# Fitting an antibody Fv to the histidine protein kinase SLN1

A protein surface that mixes hydrocarbon, charged side chains and exposed backbone is awkward to cover. A binder must shield the greasy parts from water without leaving buried polar groups unpartnered. This site on the yeast histidine protein kinase SLN1 poses that problem to an antibody Fv.

Target sequence: GPGDISHLRVLVAEDNLVNQEVISRMLKQEGITNLTMACNGAKAIDFVKESIENNENFDLIFMDVQMPEVDGLKATKMIRKNLQYNKPIIALTAFADESNVKECLNSGMSGFITKPISKTNIKKVLVEFLSN

Starting Fv: VH: EVQLQESGPGLVKPSETLSLTCTVSGDLSNYPHWNWIRQPPGRALEWMGYINSSGRTKYSLSLRSRITISRDTSKNQYSLRLSSVTAADTAMYYCALVDNANMAMDYWGQGTTVTVSS VL: DIVLTQSPSSLSASVGDRVTITCRASESINSNVFLLLHWFQQKPGKAPKLLIYLLLNLESGVPSRFSGSGSGTDFTLTISSLQPEDFATYYCQQLHNGIWTFGQGTKLEIK

Predicted structure:
Amino acid sequence: GPGDISHLRVLVAEDNLVNQEVISRMLKQEGITNLTMACNGAKAIDFVKESIENNENFDLIFMDVQMPEVDGLKATKMIRKNLQYNKPIIALTAFADESNVKECLNSGMSGFITKPISKTNIKKVLVEFLSN
Amino acid sequence: EVQLQESGPGLVKPSETLSLTCTVSGDLSNYPHWNWIRQPPGRALEWMGYINSSGRTKYSLSLRSRITISRDTSKNQYSLRLSSVTAADTAMYYCALVDNANMAMDYWGQGTTVTVSS
Amino acid sequence: DIVLTQSPSSLSASVGDRVTITCRASESINSNVFLLLHWFQQKPGKAPKLLIYLLLNLESGVPSRFSGSGSGTDFTLTISSLQPEDFATYYCQQLHNGIWTFGQGTKLEIK
């Protein structure tokens, strides 16, 4: 893609440790070396706030929709509205029917990947949103 | 709100180079793709190419041998050069910026007409 | 490059009609990553205006009578109750591997 994506900052919000490991491995295989993992929506919001305060904004967020306490839709709304974050947020969702996709986009998400996460879909997101 | 304005000669002779500049009122670094699009009279929109915030370019296959898009970030400007023009290159030319959050071309200039004629 | 073919190329309809415009991609777009298909409206003498982004979502200020749907290779724009101001040409657009393409356009004429 356009330039080396290894320096880009990526946040993943995912509460399941096995899923965290899977997506982390896939991102590293694609060349991402600056990866932050949030275990829930509240922590994702905290990391985004901290990144903005430190002038180290994330270039891309993967946000699991289904998380306990603060789900991905609520976290996205807060990140967009309260933190003014203006870069891509990609939903990780079990369902890609039109109703679920519309709900994700209305919260402020930029796109989605259906679970189970595949290397092909990760690569497509990185190519279209970051490397080009 | 970002505003875009195309500028350049409205008349270009065949075989010469068409050269246009897009001047942007906001910070170009906020937009991933800085595009040129054209529309021949009565015809469809045709994406020509972009330069991105890192200086990398992508061009449509049909124009790749004749097109160069470049930038001058100190002036918040980017430019189109299209060499060896013919009458088929007569069109309205637009610049457009992609919004980073939705990857859509939200922001367009008003367009400038370029006529290729002897 | 992906070719987008719109159908019909032109149509006439009355105020209040439901109108459907189709956009077909020459290659299947992965429905599990349904990111980058957009719809634009262009009125004579004006730059295109974004209507719908990411297949489904209305741009700010766009009336709710506009909607998008589709998957794979087949996508639609629907106007549920046509208004006089909807006279325009409509374009679909997609991004794939860094290459943007537009459909050839659909001209909508109102009787």

All structures and mutation effects here are computed, not measured. Binder residues are marked VH or VL and numbered sequentially along each chain, rather than by an antibody scheme. Each mutant is compared with the working design, the best so far.

## VL S31T/L54Y/G98R

VL Ser31 grazes target Phe112, VL Leu54 rests on target Leu105 and Ser110, and VL Gly98 brushes target Glu128 and Asn132. Changing all three makes little difference to predicted binding, so the working design stays.

VL Tyr54 keeps the leucine's partners and hydrogen-bonds to the Ser110 backbone. VL Arg98 meets target Val127 and bonds through its backbone to Glu128, while VL Thr31 remains peripheral. Extra contacts need not bring a net gain.

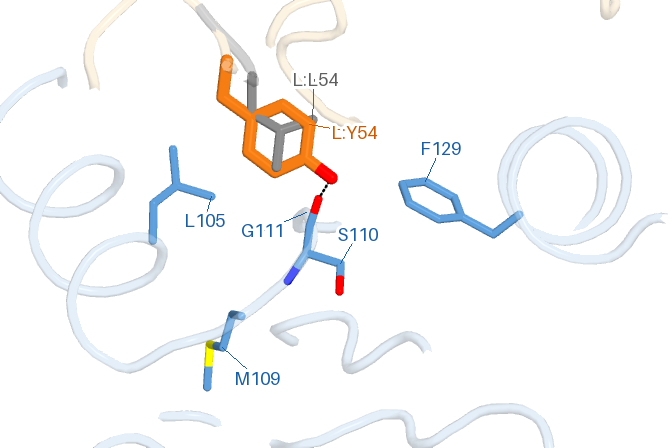
VL L54Y, with the old side chain gray, the new one orange, and target residues including Leu105 and Ser110 blue. The close-ups each come from a single predicted structure, whose polar contacts are dashed; the text counts only contacts that most of the models share.

## VL F34Q/N97L/G98L

VL Phe34 lightly touches target Phe112, the VL Asn97 backbone hydrogen-bonds to target Glu128, and VL Gly98 lies alongside. Predicted affinity following these mutations turns out far lower, and they are dropped.

The complex cannot be modelled reliably, and no single mutation can be blamed.

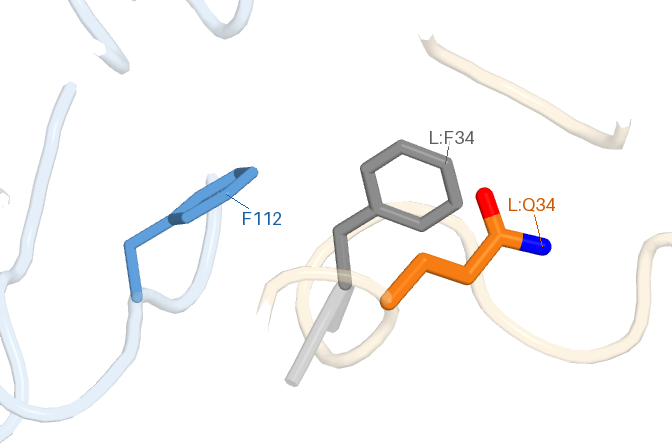
VL F34Q beside target Phe112.

## VL F34I

Here a branched aliphatic side chain replaces the ring that skims target Phe112. In the prediction this seems to hurt binding, so the starting Fv remains the working design.

With no dependable structure for the mutant, contacts cannot explain the loss.

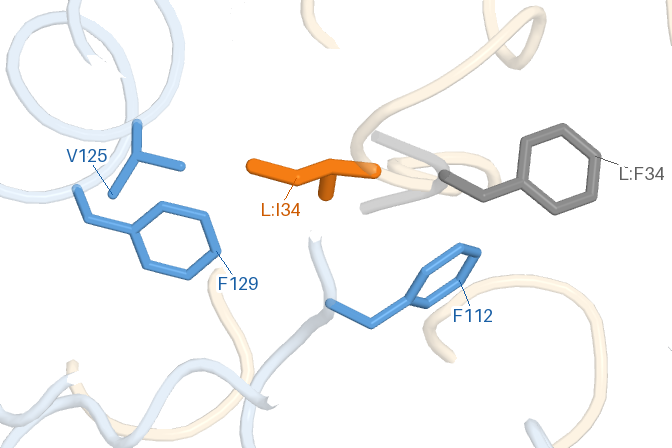
VL F34I with target Phe112, Val125 and Phe129.

## VH M103R and VL N32G/F34I

VH Met103 lies against target Phe129, VL Asn32 hydrogen-bonds to target Thr114, and VL Phe34 grazes target Phe112. The effect of these mutations on predicted binding is strongly positive, and all three enter the working design.

VH Arg103 keeps the Phe129 contact and hydrogen-bonds to the backbone of target Glu128. VL Ile34 settles against target Gly111 and Phe112, pairing backbone to backbone with the latter, while VL Gly32 gives up the Thr114 bond. Glycine's flexibility may let the loop approach this target strand. Since F34I alone is unfavorable, the gain evidently needs at least one of its companions.

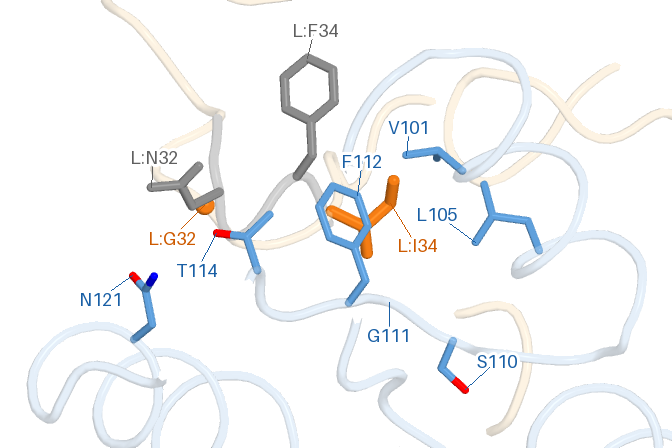
VL N32G/F34I with target residues including Gly111, Phe112 and Thr114.

## VH H33Q and VL G32N/N57K

Let's talk about changing VH His33, which hydrogen-bonds to the backbone of target Asn132, together with VL Gly32, near target Thr114, and VL Asn57, on target Leu105. The combination badly hurts predicted binding and is set aside.

VH Gln33 keeps the histidine's contacts, VL Asn32 meets Thr114 again, and VL Lys57 adds a hydrogen bond to target Asn106. These plausible contacts do not explain the decline.

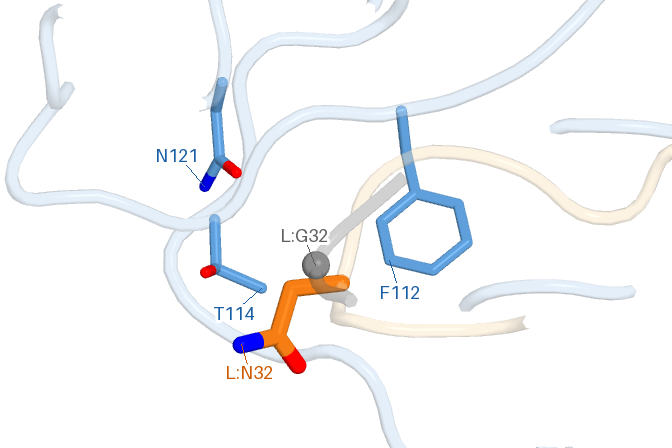
VL G32N with target Phe112, Thr114 and Asn121.

## VH H33Q

This mutant changes only the histidine that lies against target Asn132 and bonds to its backbone. Computed affinity turns out much lower, so histidine stays.

No reliable binding geometry emerges. The mutation could account for the previous loss by itself, perhaps because flexible glutamine substitutes poorly for a rigid ring.

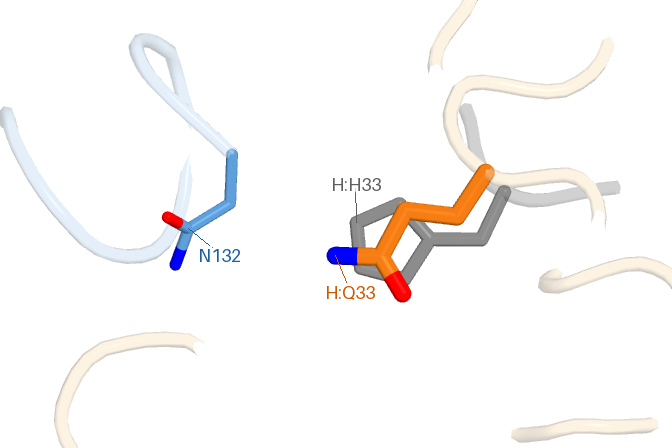
VH H33Q beside target Asn132.

## VL L54E

Glutamate replaces the CDR-L2 leucine that covers target Leu105 and Ser110. This seems to hurt modelled binding severely, and leucine is retained.

The mutant's placement is uncertain, but the cost of burying a carboxylate against hydrocarbon is a likely cause. That fits the earlier tolerance of tyrosine, which offers a broad nonpolar face.

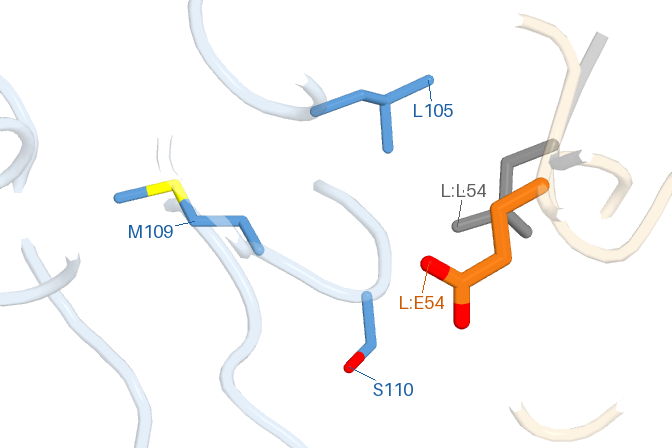
VL L54E with target Leu105, Met109 and Ser110.

## VH N100V

VH Asn100, in CDR-H3, leans on Lys87 in a target loop. The effect of valine on predicted binding is strongly negative, and the mutant is discarded.

Valine touches target Asn86, Lys87 and Pro88, but elsewhere VL Asn97 loses its bond to target Glu128. A branched hydrophobe may suit this largely polar loop poorly, or may shift the Fv.

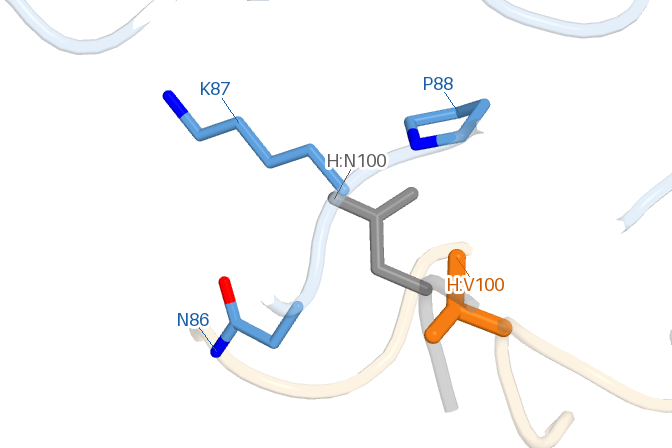
VH N100V with target Asn86, Lys87 and Pro88.

## VH R103I

Consider isoleucine in place of VH Arg103, which lies on target Phe129 and bonds to the Glu128 backbone. It greatly weakens predicted binding, so arginine stays.

There is no trustworthy structure to inspect. Isoleucine cannot donate a side-chain hydrogen bond and lacks the reach of both arginine and the original methionine, and either shortcoming may matter.

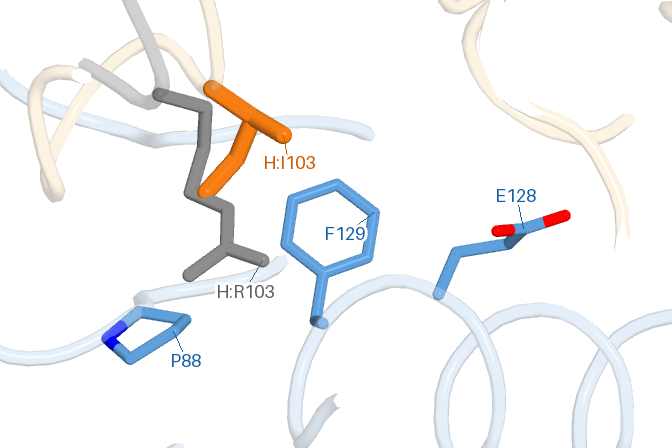
VH R103I with target Pro88, Glu128 and Phe129.

## VL L56Q

VL Leu56 sits along a target helix, against Glu98, Val101, Lys102 and Leu105. Predicted affinity following the change to glutamine turns out far lower, and leucine is kept.

Glutamine bonds to the Lys102 backbone but lets go of Glu98 and Val101, while VL Leu54 and VL Asn57 slip off Leu105. The new bond apparently cannot repay the lost packing.

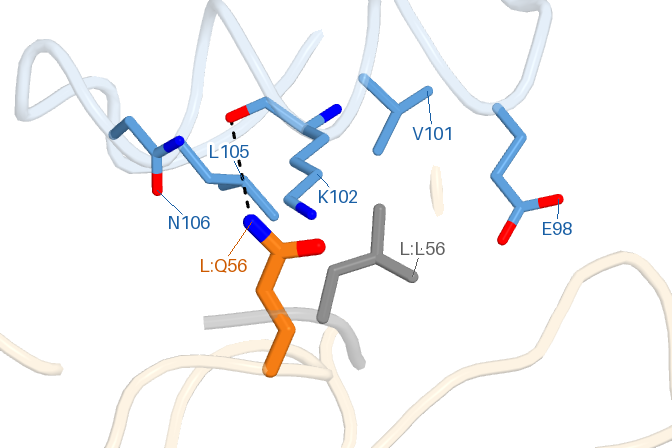
VL L56Q with target Glu98, Val101, Lys102, Leu105 and Asn106.

## VH H33S/A101T and VL L56Y

VH His33 holds target Asn132, the VH Ala101 backbone bonds to target Ser110, and VL Leu56 covers the helix around target Val101. These substitutions seem very harmful to computed binding, and none is kept.

VH Ser33 scarcely reaches Asn132, VH Thr101 bonds to the backbone of target Asn86 instead of to Ser110, and VL Tyr56 misses Val101. Any of these changes could contribute.

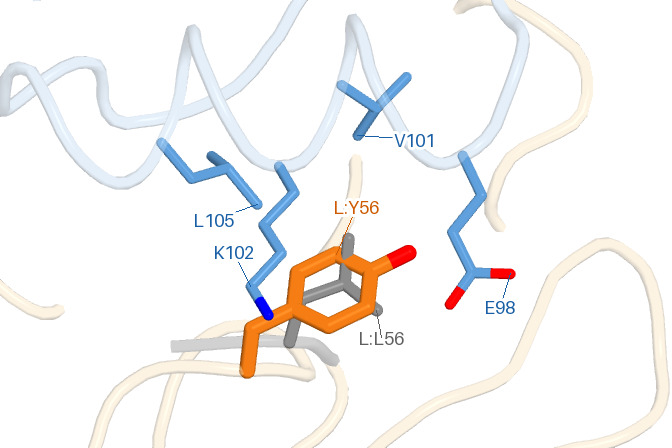
VL L56Y with target Glu98, Val101, Lys102 and Leu105.

## VH A101E and VL G32E/L56V

VH Ala101 bonds to target Ser110, VL Gly32 skims the target strand at Phe112 and Ile113, and VL Leu56 rests on the helix. The combined effect on predicted binding is sharply negative, leaving the working design unchanged.

The Fv finds no well-defined position. Glutamates may crowd places held by small residues, and valine may be too short, but these causes cannot be separated.

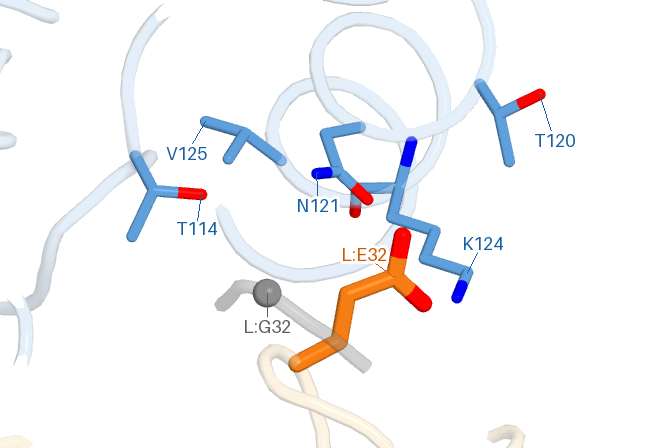
VL G32E laid onto the working design's pose, with target residues including Thr114, Asn121 and Lys124.

## VH L28S/S53R and VL N57A

Now take VH Leu28 and VH Ser53, neither in consistent contact with the target, along with VL Asn57, which touches target Leu105. Mutating them together helps predicted binding, and this mutant becomes the working design.

VL Ala57 still meets Leu105, VH Arg53 just reaches target Phe129, and VH Ser28 stays clear. Elsewhere, VH Asn52 engages target Ser131 and Asn132, and VL Ile34 meets target Glu128. The benefit may be indirect, and no one mutation can claim it.

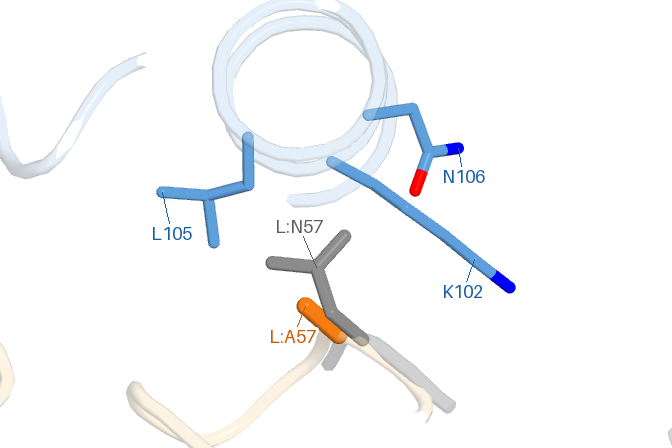
VL N57A with target Lys102, Leu105 and Asn106.

## VH R56S

VH Arg56 bonds to the backbone of target Gly1 in the starting Fv but has no lasting partner in the working design. Expected affinity with serine turns out essentially unchanged, and arginine stays.

Serine is also unengaged. VL Ser31 gains a backbone bond to target Lys124 and VL Val33 meets target Val125, while VH His33 releases target Asn132 and VH Asn52 loses its bond to target Ser131. These shifts may roughly cancel.

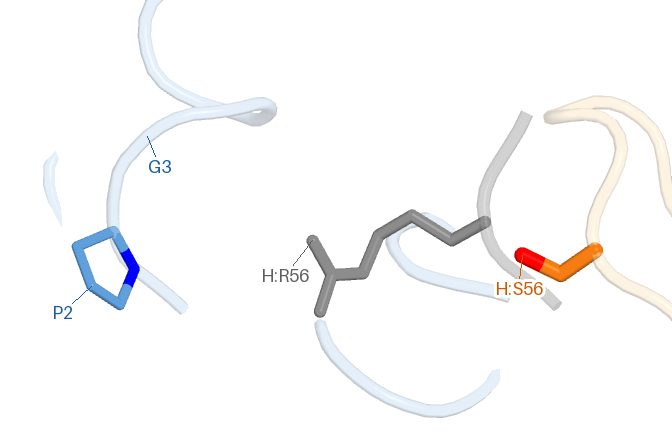
VH R56S with target Pro2 and Gly3.

## VL L95Q

VL Leu95, in CDR-L3, presses against target Glu128. Glutamine here seems to help predicted binding and is carried forward.

VL Gln95 has no persistent target contact. The surrounding gains and losses match those of the neutral VH R56S mutant, so they do not explain the improvement. Possibly, withdrawing hydrocarbon from Glu128 leaves its charge better solvated.

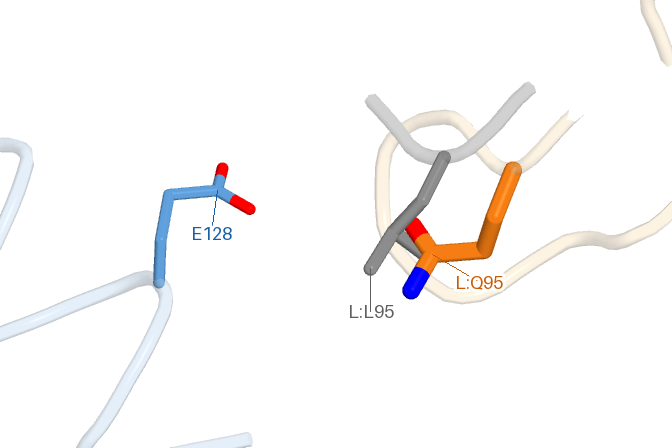
VL L95Q with target Glu128.

## VH R56K and VL L35M/L54D

VH Arg56 and VL Leu35 have no regular target partners, whereas VL Leu54 covers target Leu105 and Ser110. The effect of this set on modelled binding is heavily negative, and it is dropped.

VH Lys56 and VL Met35 remain unengaged. VL Asp54 keeps Leu105 but loses Ser110, and VL Ser69 loses a bond to target Glu98, although VL Gln95 gains one to target Glu128. Aspartate is the likeliest cause by analogy with L54E, though it is not tested alone.

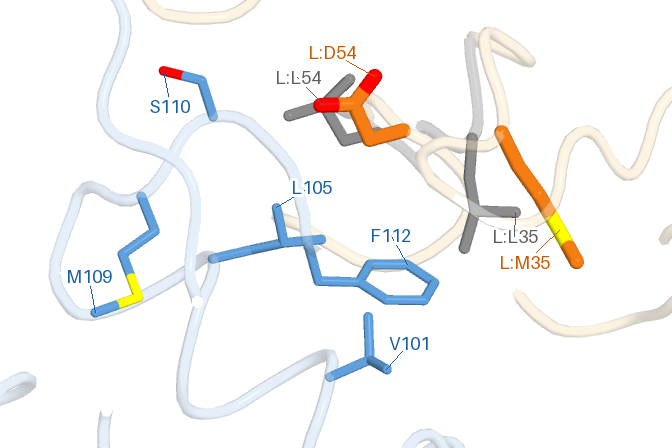
VL L35M/L54D with target residues including Leu105, Ser110 and Phe112.

## VH N100S and VL L35M/Y53H

Let's turn to VH Asn100, now against target Pro88, along with the unengaged VL Leu35 and framework VL Tyr53, which brushes target Leu105. These mutations leave predicted binding about the same and are not adopted.

VH Ser100 touches the target loop only lightly, neither new VL residue holds a contact, and VH Arg103 gains a salt bridge to target Glu128. Small, polar serine may suit this loop better than valine, though its companions blur the comparison.

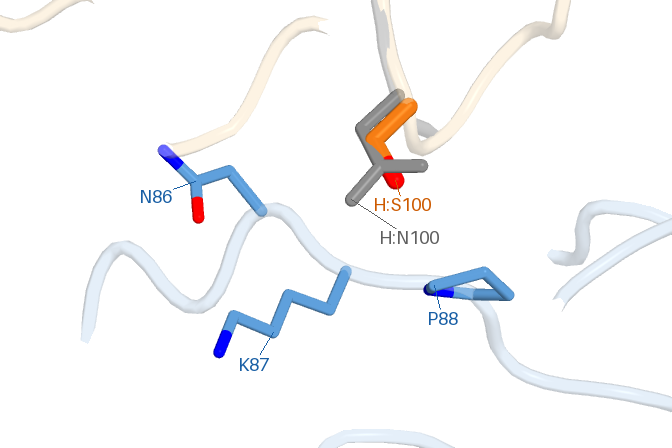
VH N100S with target Asn86, Lys87 and Pro88.

## VH L28S/S53R/M103R and VL N32G/F34I/N57A/L95Q together

The best design overall carries these mutations. It has a confidently modelled interface and is predicted to bind far better than the starting Fv.

Final Fv: VH: EVQLQESGPGLVKPSETLSLTCTVSGDSSNYPHWNWIRQPPGRALEWMGYINRSGRTKYSLSLRSRITISRDTSKNQYSLRLSSVTAADTAMYYCALVDNANRAMDYWGQGTTVTVSS VL: DIVLTQSPSSLSASVGDRVTITCRASESINSGVILLLHWFQQKPGKAPKLLIYLLLALESGVPSRFSGSGSGTDFTLTISSLQPEDFATYYCQQQHNGIWTFGQGTKLEIK

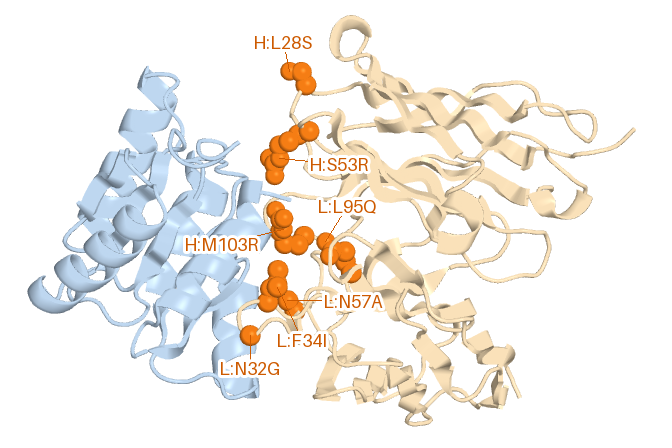
The whole final complex, with the target pale blue, the binder pale orange, and side chains that differ from the start as orange spheres.

## What SLN1 wants from a binder

The predictions favor nonpolar cover for the target helix around Val101 and Leu105. That means leucine at VL 56 and leucine, or perhaps tyrosine, at VL 54, with alanine sufficient at VL 57. Along the target strand, they favor a CDR-L1 that pairs with the Phe112 backbone, finally through VL Val33. Its neighbors VL Gly32 and VL Ile34 are supported as a set with VH Arg103, whose long side chain covers target Phe129 and bonds to the Glu128 backbone.

Nearby, the predictions prefer a small polar residue at VH 100 and glutamine over leucine at VL 95, and they retain VH Ala101 with its backbone bond to target Ser110. Histidine is the safer choice at VH 33, although its contact fades in the final model. They disfavor acids at VL 54, glutamine at VL 56, and branched hydrophobes at VH 100 or VH 103, and they give no reason to trade good packing for an extra hydrogen bond.